# A nanobody against holo-[acyl-carrier-protein] synthase

Our starting design is a nanobody that lays its CDR3 loop along a strand of holo-[acyl-carrier-protein] synthase and rests its framework against a neighbouring helix. Every structure and binding outcome here is computed rather than measured.

The target: MNRVGIDIAEVARIEESIARFGARFTARVFTPGELDDCGGDPRRLAARWAAKEAAIKALRLGPNVPTPPREVEVVGTPHGPELRLHGGLAARARGQGWIRAELSLTHTDTSAAAVVLAELAEPAGA

The starting binder: EVQLLESGGGEVQPGGSLRLSCAASGFTFSDFNMSWYRQAPGKQREWVSTISSDGDTEYAESVKGRFTISRDNAKNTLYLQMSSLRAEDTAVYYCATYPDELILSPDANNLDYWGQGTLVTVKP

Structure prediction before any mutation:
Amino acid sequence: MNRVGIDIAEVARIEESIARFGARFTARVFTPGELDDCGGDPRRLAARWAAKEAAIKALRLGPNVPTPPREVEVVGTPHGPELRLHGGLAARARGQGWIRAELSLTHTDTSAAAVVLAELAEPAGA
Amino acid sequence: EVQLLESGGGEVQPGGSLRLSCAASGFTFSDFNMSWYRQAPGKQREWVSTISSDGDTEYAESVKGRFTISRDNAKNTLYLQMSSLRAEDTAVYYCATYPDELILSPDANNLDYWGQGTLVTVKP
């Protein structure tokens, strides 16, 4: 079974948040590894934000479920971006049977987009 | 070999209580986070509660205030005390252990272990 999530983010909103809140914003939203991978580039940060939102949409969580953005981590690799989940979001994805996810990111000077395609397996049976 | 064996399930009236146990072997129990999950017939498995190796607890909103997770590291046993049970709590309950991080790349080797489950039925 597959799940899909997609999101579009405005680079200007990321830039404004950084200008207003600085490290309080970036440390709350992004992991240290994500900040290192992005090198301060707001277009790359916007793409990671879109990826976090896309992953959360693919999780199809009910209302009032916490979705901390740092619990979705995008890891840059030589073969492209890869997805990791942490904490409560990881626990919920495991319950749903998430075994793999594909992630694609893109950006322009003004916008970023991400798509997440998750592969779900049936839970191990008794 | 890692083994997780749930017990304590059964039939109970609404408003009643049950205590589930999960006996663990084949790993250093005190070093691992432990979770309870449940699956009702025809539904996706859902997370219920987690207790960390340090004893910190977390609960799904649907069970908060009614269920208590605990562990006894000397006995390698995880517990779920369930009270104020409702019909929607009817499910097979599983214990699980896994790393906190879930790596979703194609070559990931997440070391997740699950028990066989124990059935809880809340009758009318």
């Amino acid at each position: 079974m597959n799940r899909v999530g997609i999101d579009i983010a405005e680079v200007a909103r990321i830039e404004e948040s950084i200008a207003r809140f600085g490290a309080r914003f970036t440390a709350r939203v992004f992991t240290p590894g994500e900040l290192d991978d992005c090198g301060g580039d707001p277009r790359r940060l916007a793409a990671r934000w879109a990826a976090k939102e896309a992953a959360i949409k693919a999780l199809r969580l009910g209302p009032n479920v916490p979705t901390p953005p740092r619990e979705v981590e995008v890891v840059g690799t030589p073969h492209g971006p890869e997805l990791r989940l942490h904490g409560g979001l990881a626990a919920r994805a495991r319950g749903q049977g998430w075994i793999r996810a594909e992630l694609s990111l893109t950006h322009t000077d003004t916008s970023a987009a991400a798509v997440v395609l998750a592969e779900l397996a049936e839970p191990a049976g008794a | 070999e890692v083994q997780l064996l749930e017990s304590g399930g059964g039939e109970v009236q609404p408003g009643g209580s049950l205590r589930l146990s999960c006996a663990a072997s084949g790993f250093t129990f005190s070093d691992f986070n432990m979770s309870w999950y449940r699956q009702a017939p025809g539904k996706q498995r859902e997370w219920v509660s987690t207790i960390s190796s340090d004893g910190d607890t977390e609960y799904a909103e649907s069970v908060k205030g009614r269920f208590t997770i605990s562990r006894d590291n000397a006995k390698n046993t995880l517990y779920l005390q369930m009270s104020s049970l409702r019909a929607e709590d009817t499910a097979v309950y599983y214990c699980a252990t896994y790393p906190d991080e879930l790596i979703l790349s194609p070559d990931a080797n997440n070391l997740d272990y699950w028990g066989q489950g124990t059935l809880v039925t809340v009758k009318p």

Numbering runs sequentially along each chain. The binder's L102 and L104 make backbone hydrogen bonds with the target's L85, L83 and A101. Several CDR3 residues gather around the target's R94, while framework residues Y37 and W47 cover the target helix near A91. Each mutant is built on the best design so far, the parent sequence.

1. We begin with L102->K/S105->I. The binder's L102 lies against the target's L85 and R94, and S105 against its E82. If these edits are introduced, the predicted verdict is severe impairment. No reliable pose emerges. A charge in leucine's greasy site is a plausible cause, but the edits cannot be separated.

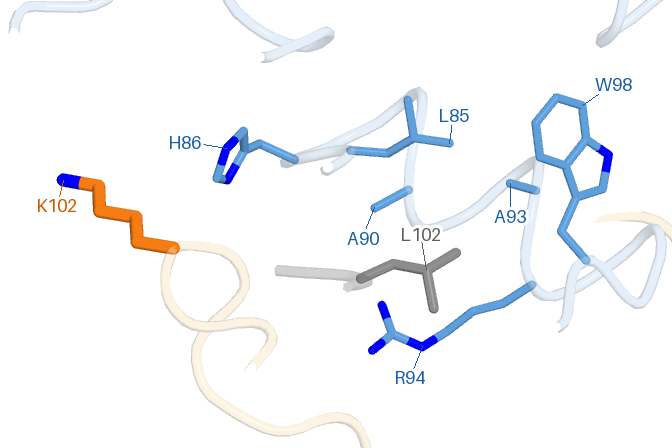
L102->K is overlaid on the parent's pose near target L85, R94 and W98, with the old side chain gray, the new one orange and target residues blue. These views use one predicted model apiece and draw its polar contacts as dashes; the description keeps to bonds found in a majority of the models.

2. Next is D100->T, at a binder aspartate that hydrogen-bonds to the backbone of target G87. With threonine in place, predicted binding is far weaker than for the parent sequence. The binder's placement becomes uncertain, perhaps because a branched, neutral side chain cannot replace the carboxylate at this loop.

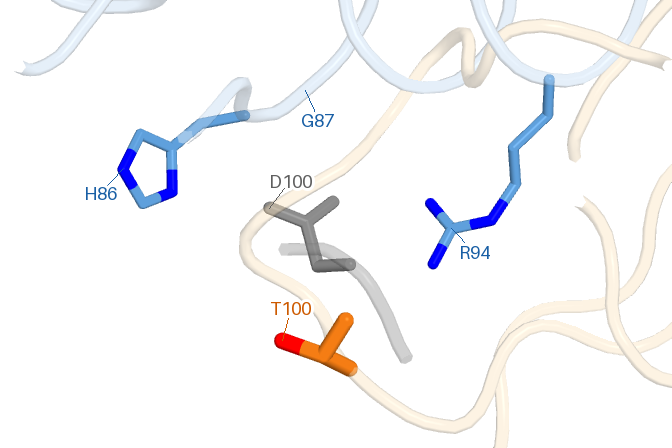
D100->T is overlaid on the parent's pose beside target H86, G87 and R94.

3. D56->S changes a CDR2 residue with no stable target contact. If this edit is made, binding is expected to be better, so we carry it forward. Serine also stays clear of the target. A negative charge is gone, but the contacts do not explain the gain.

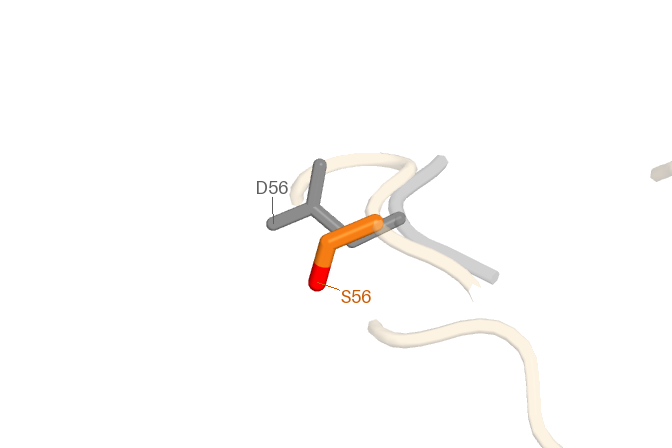
D56->S is shown with no target residue close enough to draw.

4. D100->S puts a small hydroxyl side chain where aspartate bonds to target G87. This mutant is one to drop, predicted to bind far worse. It finds no convincing pose. Since serine is unbranched, threonine's branching probably was not the whole problem.

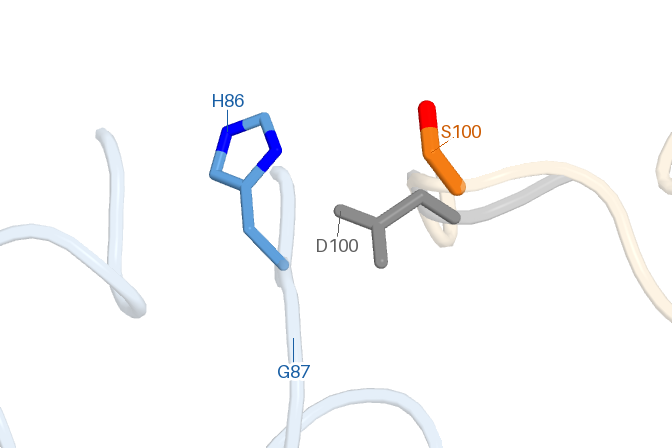
D100->S is shown beside target H86 and G87.

5. L102->I swaps the leucine against target L85 and R94 for its isomer. The computed verdict is a large impairment, with no dependable pose. Size and hydrophobicity are preserved, which points to shape: branching next to the backbone may fit poorly here.

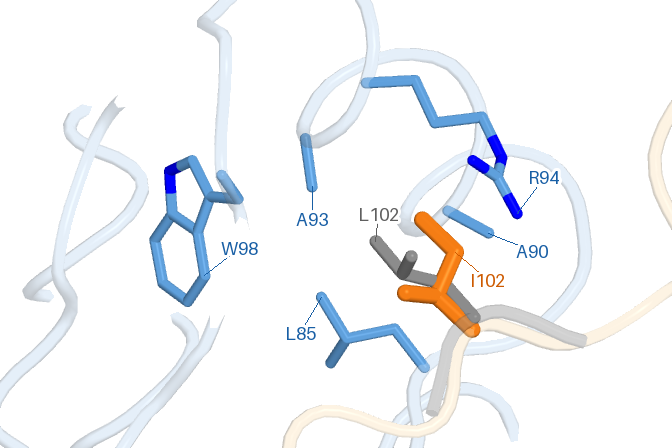
L102->I is shown among target L85, A90, A93, R94 and W98.

6. F32->Y adds a hydroxyl to a CDR1 ring that has no lasting contact with the target. With tyrosine in place, modelled binding is stronger, and the edit joins the parent sequence. Y32 makes no consistent contact either, so the interface offers no explanation.

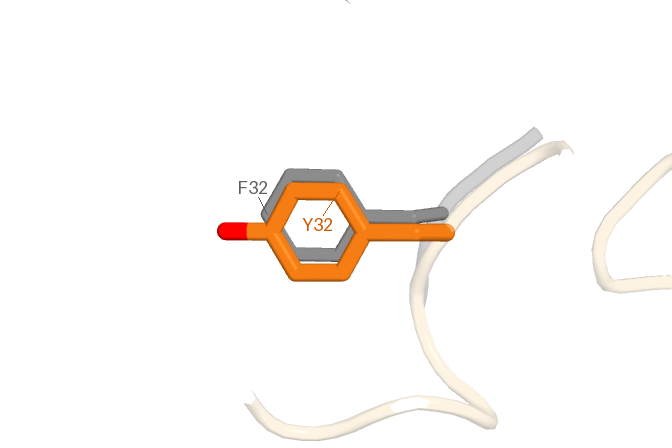
F32->Y is shown with no target residue within drawing distance.

7. S105->G removes the binder side chain that rests against target E82. If this edit is made, predicted binding is comparable, and the parent sequence stays. Glycine only grazes the target's E82, L83 and R100, while the binder's P106 now meets E82, possibly making up the difference.

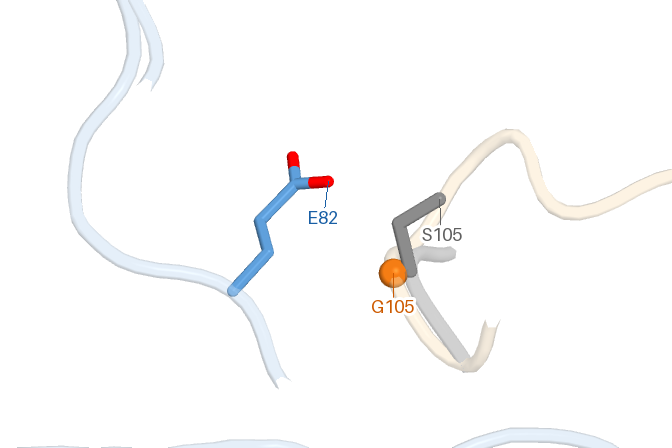
S105->G is shown beside target E82.

8. D112->N neutralizes a binder aspartate that lies against target R94 and forms a salt bridge with it. We drop this mutant, as it is predicted to bind far worse. Asparagine bonds to R94's backbone instead. The binder's Y98 gains contact with target A91, and P106 with target E82 and E102, while Q44 loses target Q96. The new contacts apparently cannot replace the charge pair.

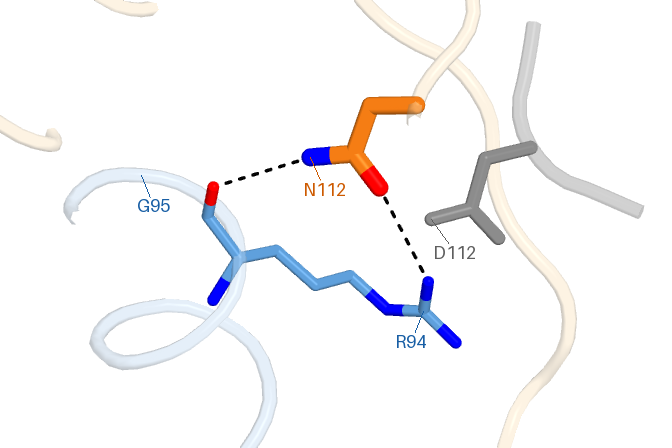
D112->N is shown beside target R94 and G95.

9. L102->V shortens the side chain lying against target L85 and R94. If valine is introduced, the predicted verdict is heavy impairment. No trustworthy pose results. Valine branches like isoleucine and probably also lacks leucine's reach.

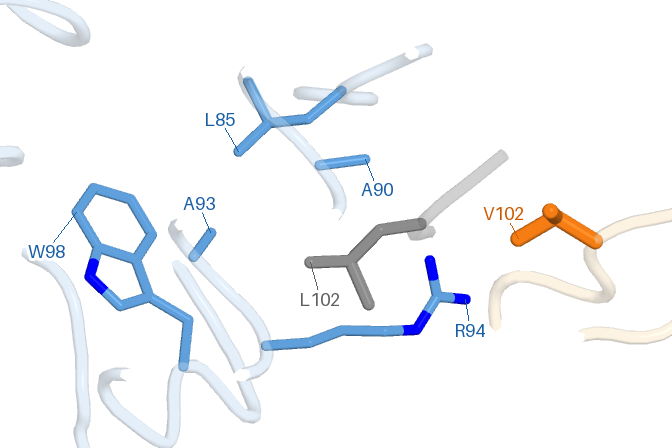
L102->V is overlaid on the parent's pose near target L85, R94 and W98.

10. S52->K/S105->G changes a CDR2 serine without stable target contact and the CDR3 serine touching target E82. With both in place, predicted binding is stronger, and this becomes the parent sequence. K52 makes no persistent contact, G105 brushes the target, and P106 again meets target E82. The binder's E101 also no longer sits near the like-charged target E73, which may ease repulsion. Glycine alone was neutral, so lysine probably contributes, either independently or together with it.

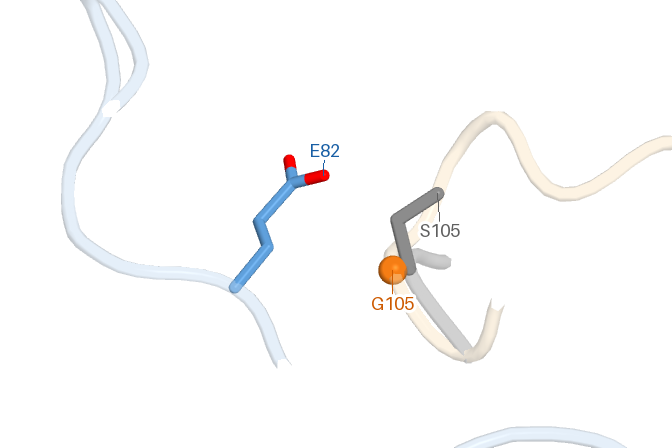
The S105->G edit of this pair is shown beside target E82.

11. L102->W brings a large aromatic ring to the position against target L85 and R94. If this edit is made, binding is expected to be much poorer. The complex has no well-defined arrangement, plausibly because tryptophan is too bulky for the space between strand and helix.

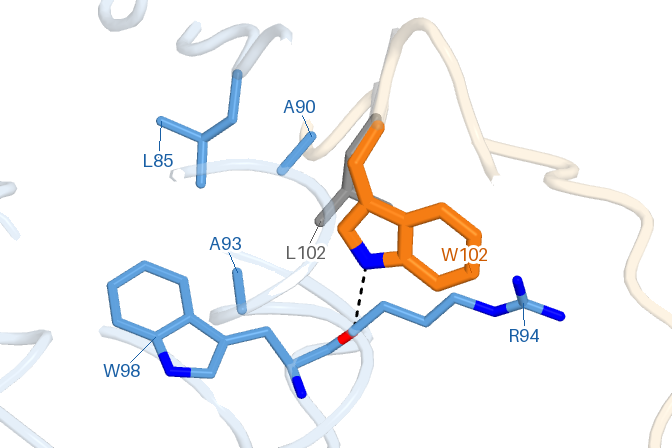
L102->W is shown among target L85, A90, A93, R94 and W98.

12. Y98->L/I103->A alters binder residues that lean on the target's R94 and R84, respectively. This mutant is discarded, with far worse predicted binding and no reliable pose. Both edits may strip packing from the arginines, though we cannot say which matters more.

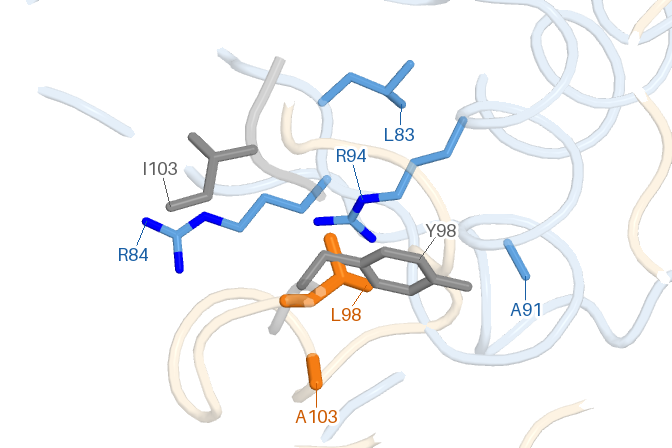
Y98->L/I103->A is overlaid on the parent's pose near target L83, R84, A91 and R94.

13. D100->N/L102->N places amides where the binder bonds to target G87 and nestles against target L85 and R94. The computed verdict is severe impairment, and the pose is unresolved. Losing either the carboxylate or the hydrophobic side chain could be responsible.

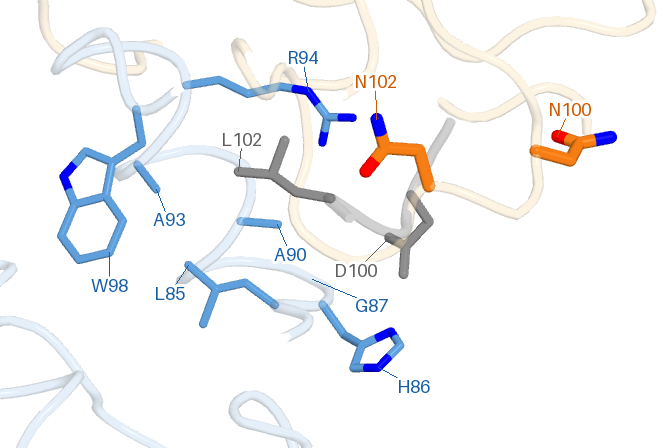
D100->N/L102->N is overlaid on the parent's pose near target L85, G87 and R94.

14. D100->N alone keeps the shape of the residue bonded to target G87 but removes its charge. With asparagine in place, predicted binding is far weaker than for the parent sequence. N100 only skims the target's L85, H86 and G87, and the hydrogen bond is gone. That backbone likely prefers a charged acceptor.

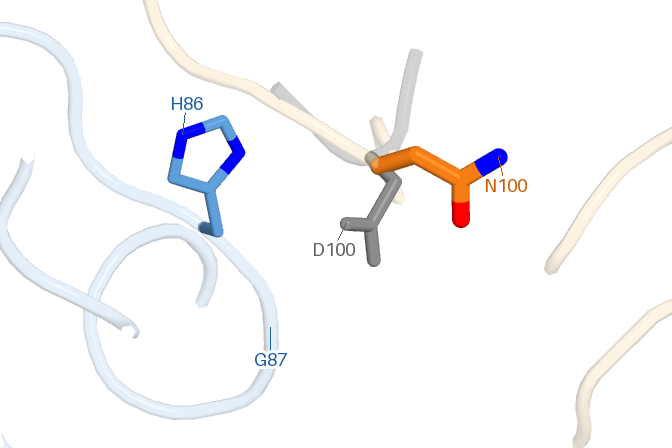
D100->N is shown beside target H86 and G87.

15. E101->S shortens a binder glutamate that contacts the target's R84 and H86 and forms a salt bridge with R84. If this edit is made, binding is expected to be much poorer. Serine hydrogen-bonds to H86 and keeps the backbone bond to target R94, while the binder's L102 gains contact with target A93. Losing the salt bridge and packing probably outweighs these additions.

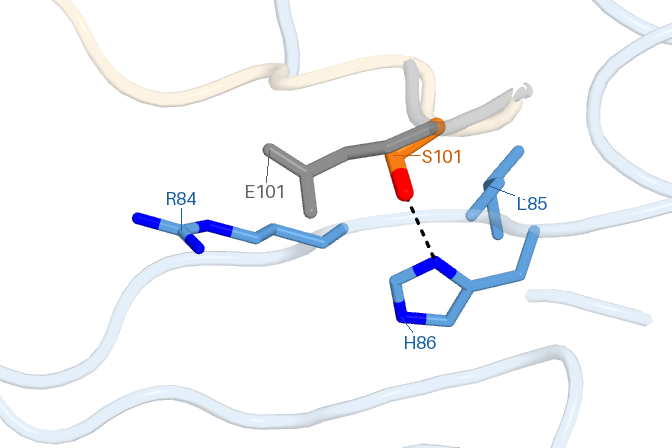
E101->S is shown beside target R84, L85 and H86.

16. D100->Q/D112->E lengthens the binder residues that engage target G87 and R94. This mutant is one to drop, predicted to bind far worse. No credible pose appears. The other substitutions at position 100 suggest that glutamine could be enough to cause this, so the effect of E112 remains unknown.

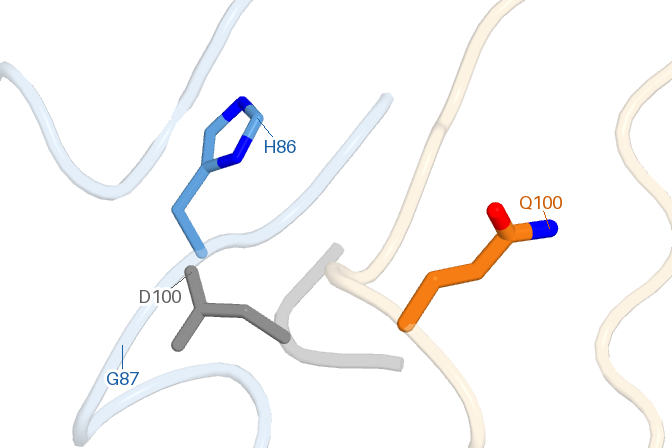
The D100->Q edit of this pair is overlaid on the parent's pose beside target H86 and G87.

The best design overall is mutant 10, which carries F32->Y/S52->K/D56->S/S105->G and is predicted to bind far better than the start.

Its sequence: EVQLLESGGGEVQPGGSLRLSCAASGFTFSDYNMSWYRQAPGKQREWVSTIKSDGSTEYAESVKGRFTISRDNAKNTLYLQMSSLRAEDTAVYYCATYPDELILGPDANNLDYWGQGTLVTVKP

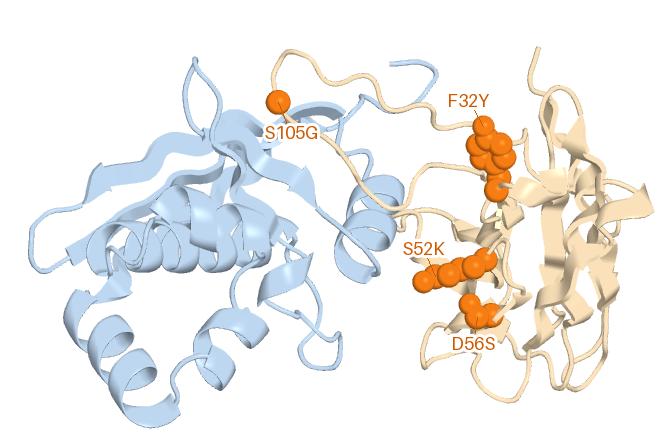
The final complex shows the target in pale blue and the binder in pale orange, with side chains that differ from the start as orange spheres.

So what does this target want? The predictions favor a CDR3 that pairs its backbone with the target strand at L83 and L85. They favor leucine at binder position 102, where isoleucine, valine and tryptophan all fare badly. They also favor well-placed acids: D100 for the backbone of target G87, E101 for target R84, and D112 for target R94.

The binder's Y98 and I103 supply aromatic and aliphatic packing against those arginines, though they are tested only as a pair. Its L104, Y37 and W47 add hydrophobic contact in the model but are never varied.

The predicted gains come from outside this core, with Y32, S56, and K52 alongside G105, for reasons the contacts largely leave open. Within the core, the predictions argue against neutralizing the acids, reshaping L102, or trimming Y98 and I103 together.